# Replacements in a minibinder against Migration and invasion enhancer 1

The target is Migration and invasion enhancer 1 from Nematocera, possibly one domain of it.

Target sequence: MSQREELNQKPHVDIEYCNVCNSKPQCLELAGLIREQIPEAEVVCRTGRRGSFEVQINDTLVHSKLSSLAFPRYEEVVQNVRNARDGLPVNKVTEQPITDCVVQ

Starting binder sequence: GKIKKIGFFKRKAENGKYYAEGSEAESKNPDFEKYKIKDIKKENYKEESRRFLEKKGFKIKSIEKQFSEVVFIVEQ

Co-folded model of the target and the binder:
Amino acid sequence: MSQREELNQKPHVDIEYCNVCNSKPQCLELAGLIREQIPEAEVVCRTGRRGSFEVQINDTLVHSKLSSLAFPRYEEVVQNVRNARDGLPVNKVTEQPITDCVVQ
Amino acid sequence: GKIKKIGFFKRKAENGKYYAEGSEAESKNPDFEKYKIKDIKKENYKEESRRFLEKKGFKIKSIEKQFSEVVFIVEQ
């Protein structure tokens, strides 16, 4: 039995989050959604840089809060994990929209 | 004027006081000291962040709230 097939079928998700920003609940929520829909995925929430919420899937960075200042759309992260499971390309996640307008 | 995207988050220091810290979008090495606001009230930090930017001469174009964070689109 080839061990390489098992390694290629298991997505590895690494989420770097900012502890001092109180972003752990966001990481745990996203990790829970991933595990619920892709039970074979390995998901790690790690504390990291201030302002971070950086999602990597099999070493591909699909979202950066340091860059975008936004949390990712969770459903797009889940779809990218599903794509990785299925041997399909992973893509950058769209940011959550900034839709509010300020009226003085 | 130049458009910028600036985000703030609330932080509780070891001395029990609250700070807001912020950074500009697309910063690989954020300079949180540039947008640091000391001695804020926990529930007021988003409004304090808005006032801070206005005092620096920014015109607020939009505000987005994400969990306990706030992001401003501003014109300088």

Every structure described here, like every gain or loss, is a computational estimate rather than a measurement.

## E24M

Q: What happens when E24M puts methionine in place of a glutamate on the binder's second strand?

A: The mutant ranks worse than the starting design, which remains the baseline. E24 only grazes the target's L69. A nonpolar methionine might seem a natural neighbour for leucine, but the mutant has no reliable modelled pose, and that faint contact does not explain the decline.

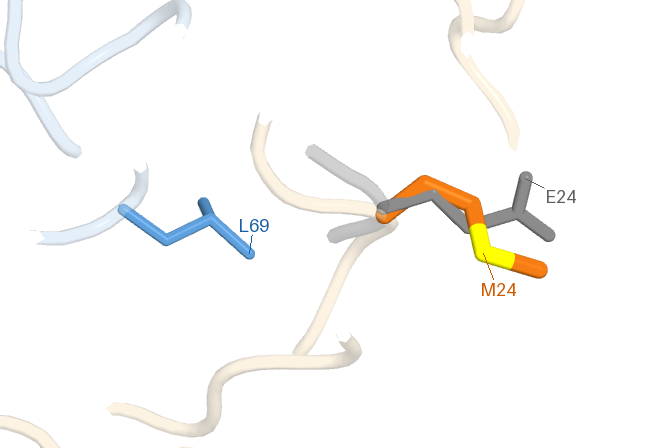
E24M near target L69, overlaid on the baseline pose, with the old side chain gray, the new one orange and target residues blue. Only one of the repeated predictions is pictured each time, with dashes for its possible hydrogen bonds; the text follows the consensus of the predictions, so the two can differ.

## I6W and F67L

Q: How does the binder fare with I6W on its first strand and F67L in a loop?

A: It scores below the baseline. Binder I6 brushes target L69, while binder F67 rests against target Q26 and F71. The mutant cannot be placed with confidence. Leucine gives up an aromatic face and tryptophan adds bulk, so either replacement could be responsible.

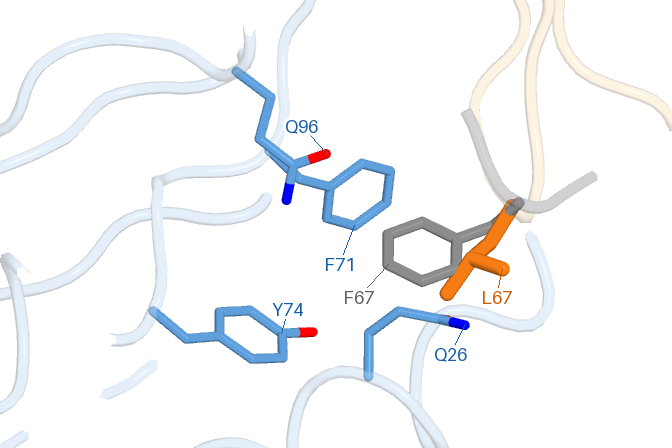
F67L overlaid on the baseline pose, with target Q26, F71, Y74 and Q96.

## A25L and E69D

Q: What if A25L enlarges a loop residue while E69D shortens an acid on the fifth strand?

A: The result is a poorer predicted binder. In the baseline, A25 lies against target L69, and E69 forms a salt bridge with target K65 while touching target F71. The mutant's pose is uncertain. Crowding by leucine and the shorter reach of aspartate are both possible causes.

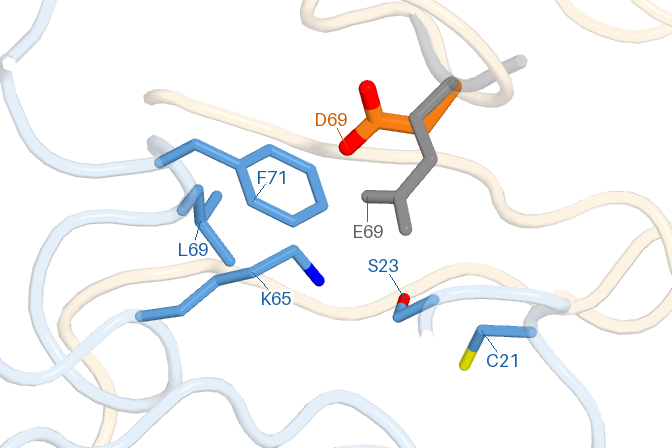
E69D overlaid on the baseline pose, near target K65, L69 and F71.

## Q66D

Q: How does Q66D, on the fourth strand, affect the interface?

A: The modelled interface deteriorates. Binder Q66 contacts target A70 and hydrogen-bonds to the backbone of target F71. Aspartate is shorter, charged and unable to donate a side-chain hydrogen bond, so it may fail to keep this link, though there is no dependable pose to check.

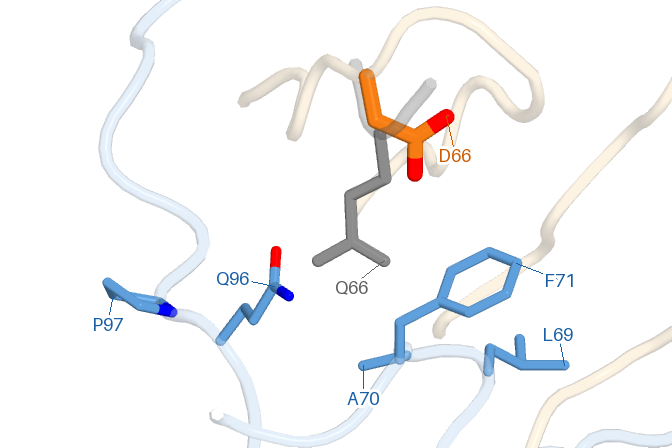
Q66D overlaid on the baseline pose, near target A70, F71 and Q96.

## K5T

Q: What does K5T do on the first strand?

A: The mutant is predicted to bind more weakly. Binder K5 hydrogen-bonds to the backbone of target S68 and leans on target L69. Lysine offers both a polar tip and a long hydrocarbon stem, and threonine probably cannot span the same distance. Its actual placement is unresolved.

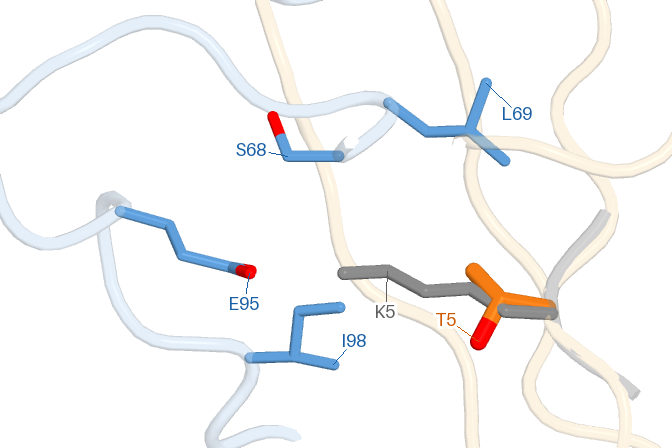
K5T overlaid on the baseline pose, with target S68, L69, E95 and I98.

## F67T and V71M

Q: Where does the loop replacement F67T rank when paired with V71M on the fifth strand?

A: The pair ranks worse. It removes the ring that meets target Q26 and F71 and lengthens the side chain beside target L69. No trustworthy pose emerges. Both mutants lacking binder F67 fall behind, which suggests the ring matters, but each carries a second replacement.

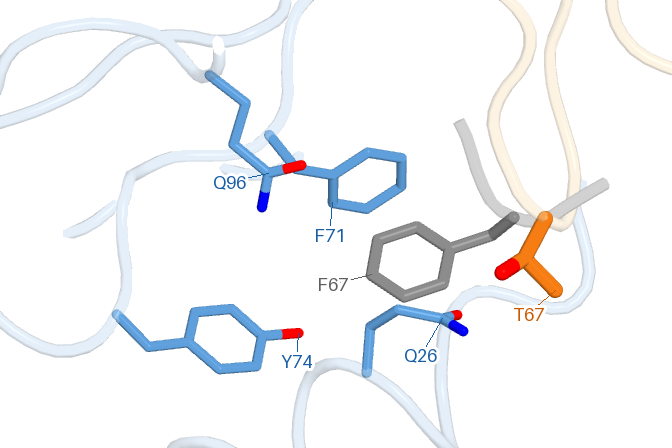
F67T overlaid on the baseline pose, with target Q26, F71, Y74 and Q96.

## E24D

Q: What follows from E24D, which keeps the charge and shortens the side chain?

A: The mutant scores below the baseline, still the starting design. As with E24M, its binding position is unclear. Glutamate outranks both a nonpolar and an acidic substitute, a preference that its marginal contact with target L69 leaves unexplained.

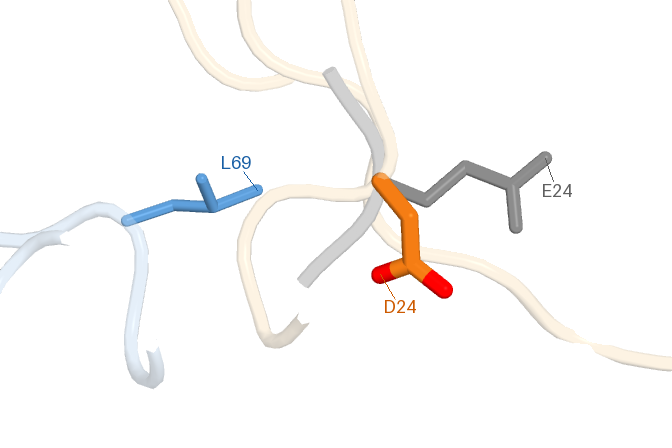
E24D overlaid on the baseline pose, beside target L69.

## E64R

Q: What is the effect of reversing a charge on the fourth strand with E64R?

A: The modelled interface improves, and this mutant becomes the baseline. E64 only skims target P97 and I98, whereas R64 settles against I98, plausibly using its longer hydrocarbon stem. Nearby, binder S62 gains contact with target D100. Binder Q66 leaves target A70 and moves its hydrogen bond from the backbone of target F71 to that of L69.

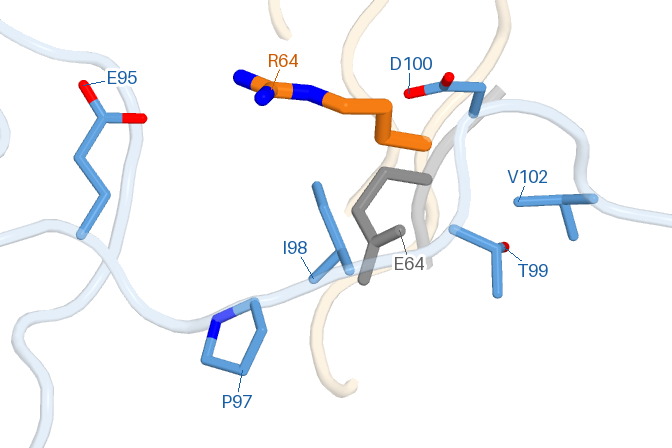
E64R with target E95, P97, I98, T99, D100 and V102.

## R11I and E69D

Q: How does E69D perform alongside R11I on the first strand?

A: This mutant is a better predicted binder, and both replacements are carried forward. Binder R11 touches target V20 but brings a positive charge close to target R50. Isoleucine keeps the V20 contact and presumably relieves the repulsion. Binder D69 retains the salt bridge to target K65, so the shorter acid can reach in this setting.

Binder F9 also gains contact with target G51, and binder Q66 returns its hydrogen bond to the backbone of target F71. Neither replacement can take sole credit, but the decline with A25L evidently does not rule out aspartate.

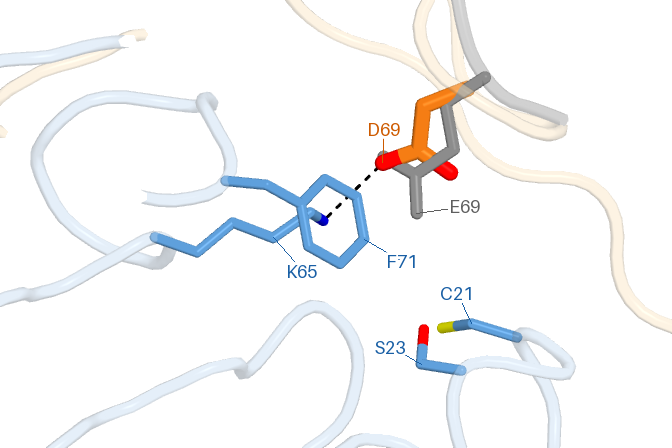
E69D with target C21, S23, K65 and F71.

## E21W

Q: What happens when E21W places a large aromatic residue on the second strand?

A: The mutant ranks far worse. Binder E21 lies against target R50 and forms a salt bridge with it. Tryptophan cannot pair with that charge and instead meets target G51 and L69 in a shifted pose. Binder K12 and A25 find new partners, but binder K5 loses its links to target S68, L69 and E95. The salt bridge probably helps hold the binder in position.

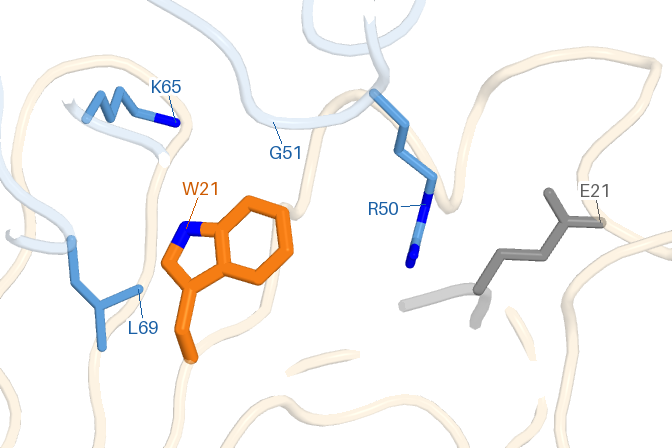
E21W with target R50, G51, K65 and L69, the baseline binder overlaid on the new pose.

## K10P and K61L

Q: What comes of replacing lysines on the first and fourth strands through K10P and K61L?

A: Predicted binding is weaker. Binder position 10 stays in slight contact with target V20 and C21, and position 61 with target V102, now also brushing V103. These contacts offer little explanation. Proline lacks a backbone NH and often disturbs strands, but its effect is not isolated here.

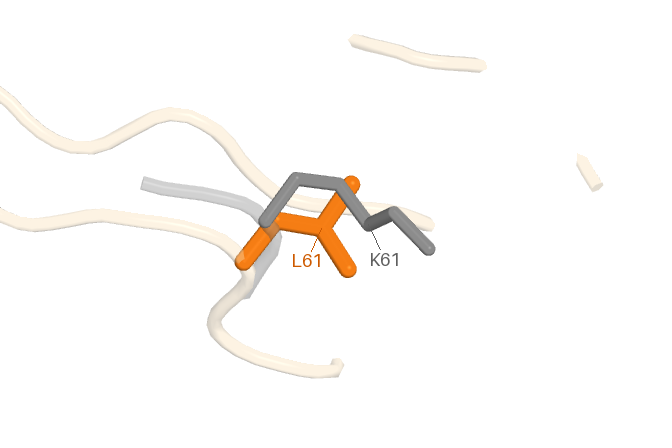
K61L, with no target residue near enough to be drawn.

## S62K

Q: How does the longer side chain of S62K fare on the fourth strand?

A: It scores above the baseline and is kept. In the current baseline, S62 hardly reaches target D100. K62 runs along target I98, T99, D100 and C101 and hydrogen-bonds to the I98 backbone.

Binder K61 and I63 gain backbone-to-backbone hydrogen bonds with target V102 and D100, respectively, and binder K5 now touches target I98. The lysine appears to help this target loop line up beside the binder's strand.

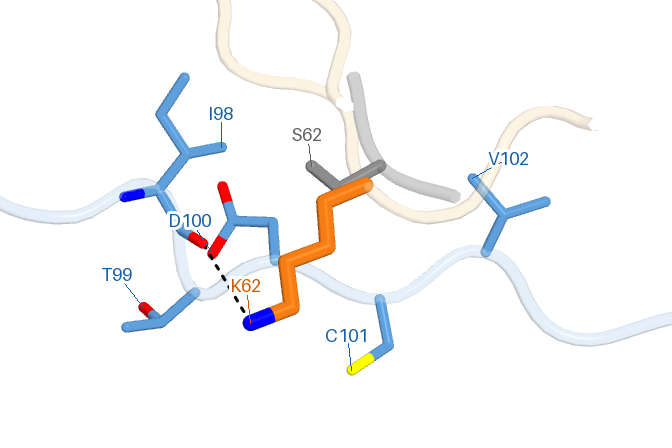
S62K with target I98, T99, D100, C101 and V102.

## S68M

Q: How does a longer side chain fare in a binder loop, with S68M?

A: The mutant is a poorer predicted binder. Serine makes only glancing contact with target C21, and methionine merely adds a similar touch on target N22. The contacts give no clear cause, though leaving a nonpolar side chain exposed may carry a cost.

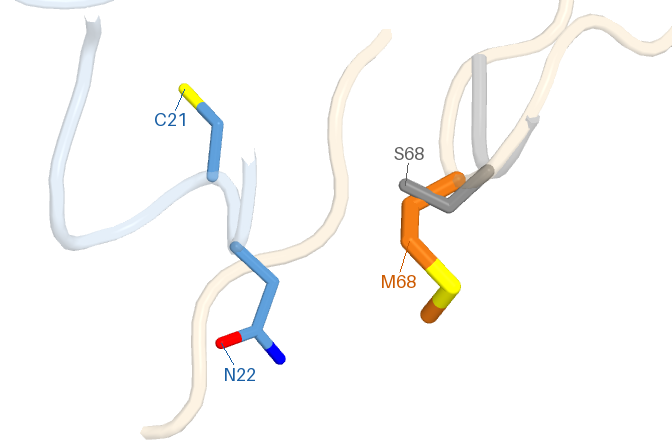
S68M beside target C21 and N22.

## F9D

Q: What if F9D exchanges a ring on the first strand for an acid?

A: The modelled interface deteriorates sharply. Binder F9 covers target C21, R50 and G51. Aspartate keeps only C21 of these, while adding a salt bridge to target K65. Farther away, binder K5 and V71 lose contact with target I98, and binder K62 with target D100. The new charge pair apparently cannot make up for the ring's broad surface.

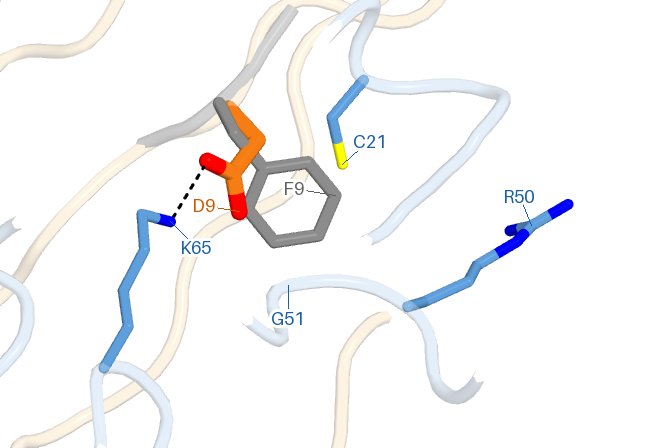
F9D with target C21, R50, G51 and K65.

## G7W and A25I

Q: How does the binder respond to G7W on the first strand together with A25I in a loop?

A: It scores far below the baseline. Both original residues sit by target L69, G7 at the edge of contact and A25 directly against it. The mutant has no credible pose. Larger side chains may take up room that L69 needs, which would also fit the A25L mutant, although none of these replacements is tested alone.

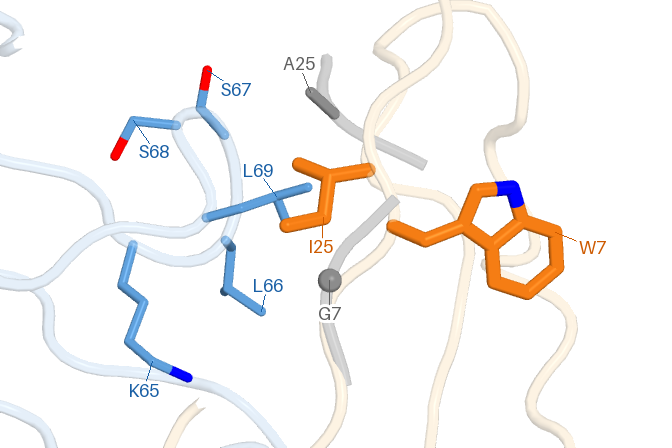
A25I and G7W overlaid on the baseline pose, with target K65, L66, S67, S68 and L69.

## Q66F

Q: What does an aromatic residue do on the fourth strand, with Q66F?

A: The mutant is predicted to bind much more weakly. The ring contacts target A70, F71 and I98 but cannot make glutamine's hydrogen bond to the F71 backbone. The binder shifts, and its K5, K61 and K62 lose links to target I98, V102 and D100, respectively. Together with Q66D, this suggests that the site favors glutamine's particular reach and hydrogen bonding.

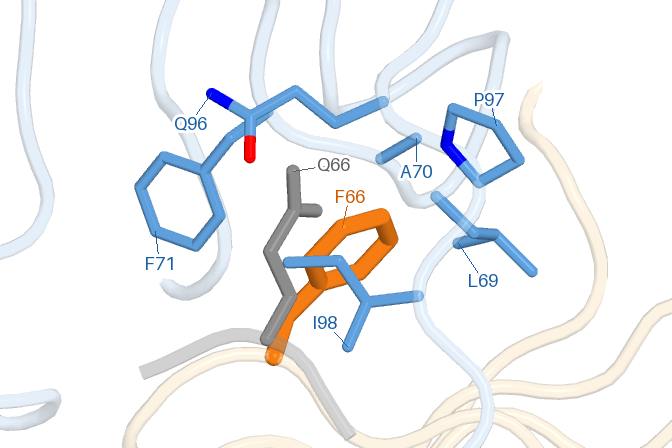
Q66F with target L69, A70, F71, Q96, P97 and I98.

## The resulting design

The best design in the series carries R11I, S62K, E64R and E69D, and ranks far better than the start.

Final binder sequence: GKIKKIGFFKIKAENGKYYAEGSEAESKNPDFEKYKIKDIKKENYKEESRRFLEKKGFKIKKIRKQFSDVVFIVEQ

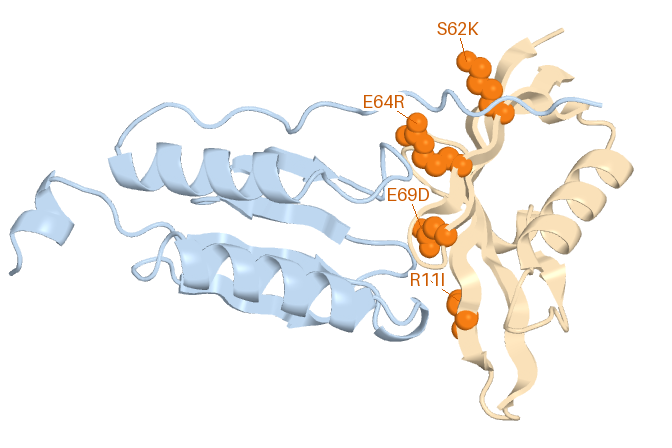
The whole final complex, with the target pale blue, the binder pale orange and side chains that differ from the start as orange spheres.

## What this target wants from a binder

Along the target loop from Q96 to V102, the predictions favor long side chains with polar tips. Binder K62 and R64 both lie against target I98 and hydrogen-bond to the loop's backbone, while binder K61 and I63 pair with it through their own backbones.

Around target V20, C21 and R50, they favor an aromatic ring at binder position 9 and an acid at 21. A nonpolar residue at binder position 11 and an acid at 69, facing target K65, score well together. Binder K5 and Q66 supply hydrogen bonds to the target backbone, and the ring of binder F67 is probably worth keeping against target Q26 and F71.

The predictions disfavor trading the polar links of binder E21 or Q66 for aromatic bulk, or the ring of F9 for an acid. Binder positions 7 and 25, beside target L69, are probably best left small. A faint contact is also no guarantee that a position is free to change, since binder E24 and S68 both outrank the substitutes tried.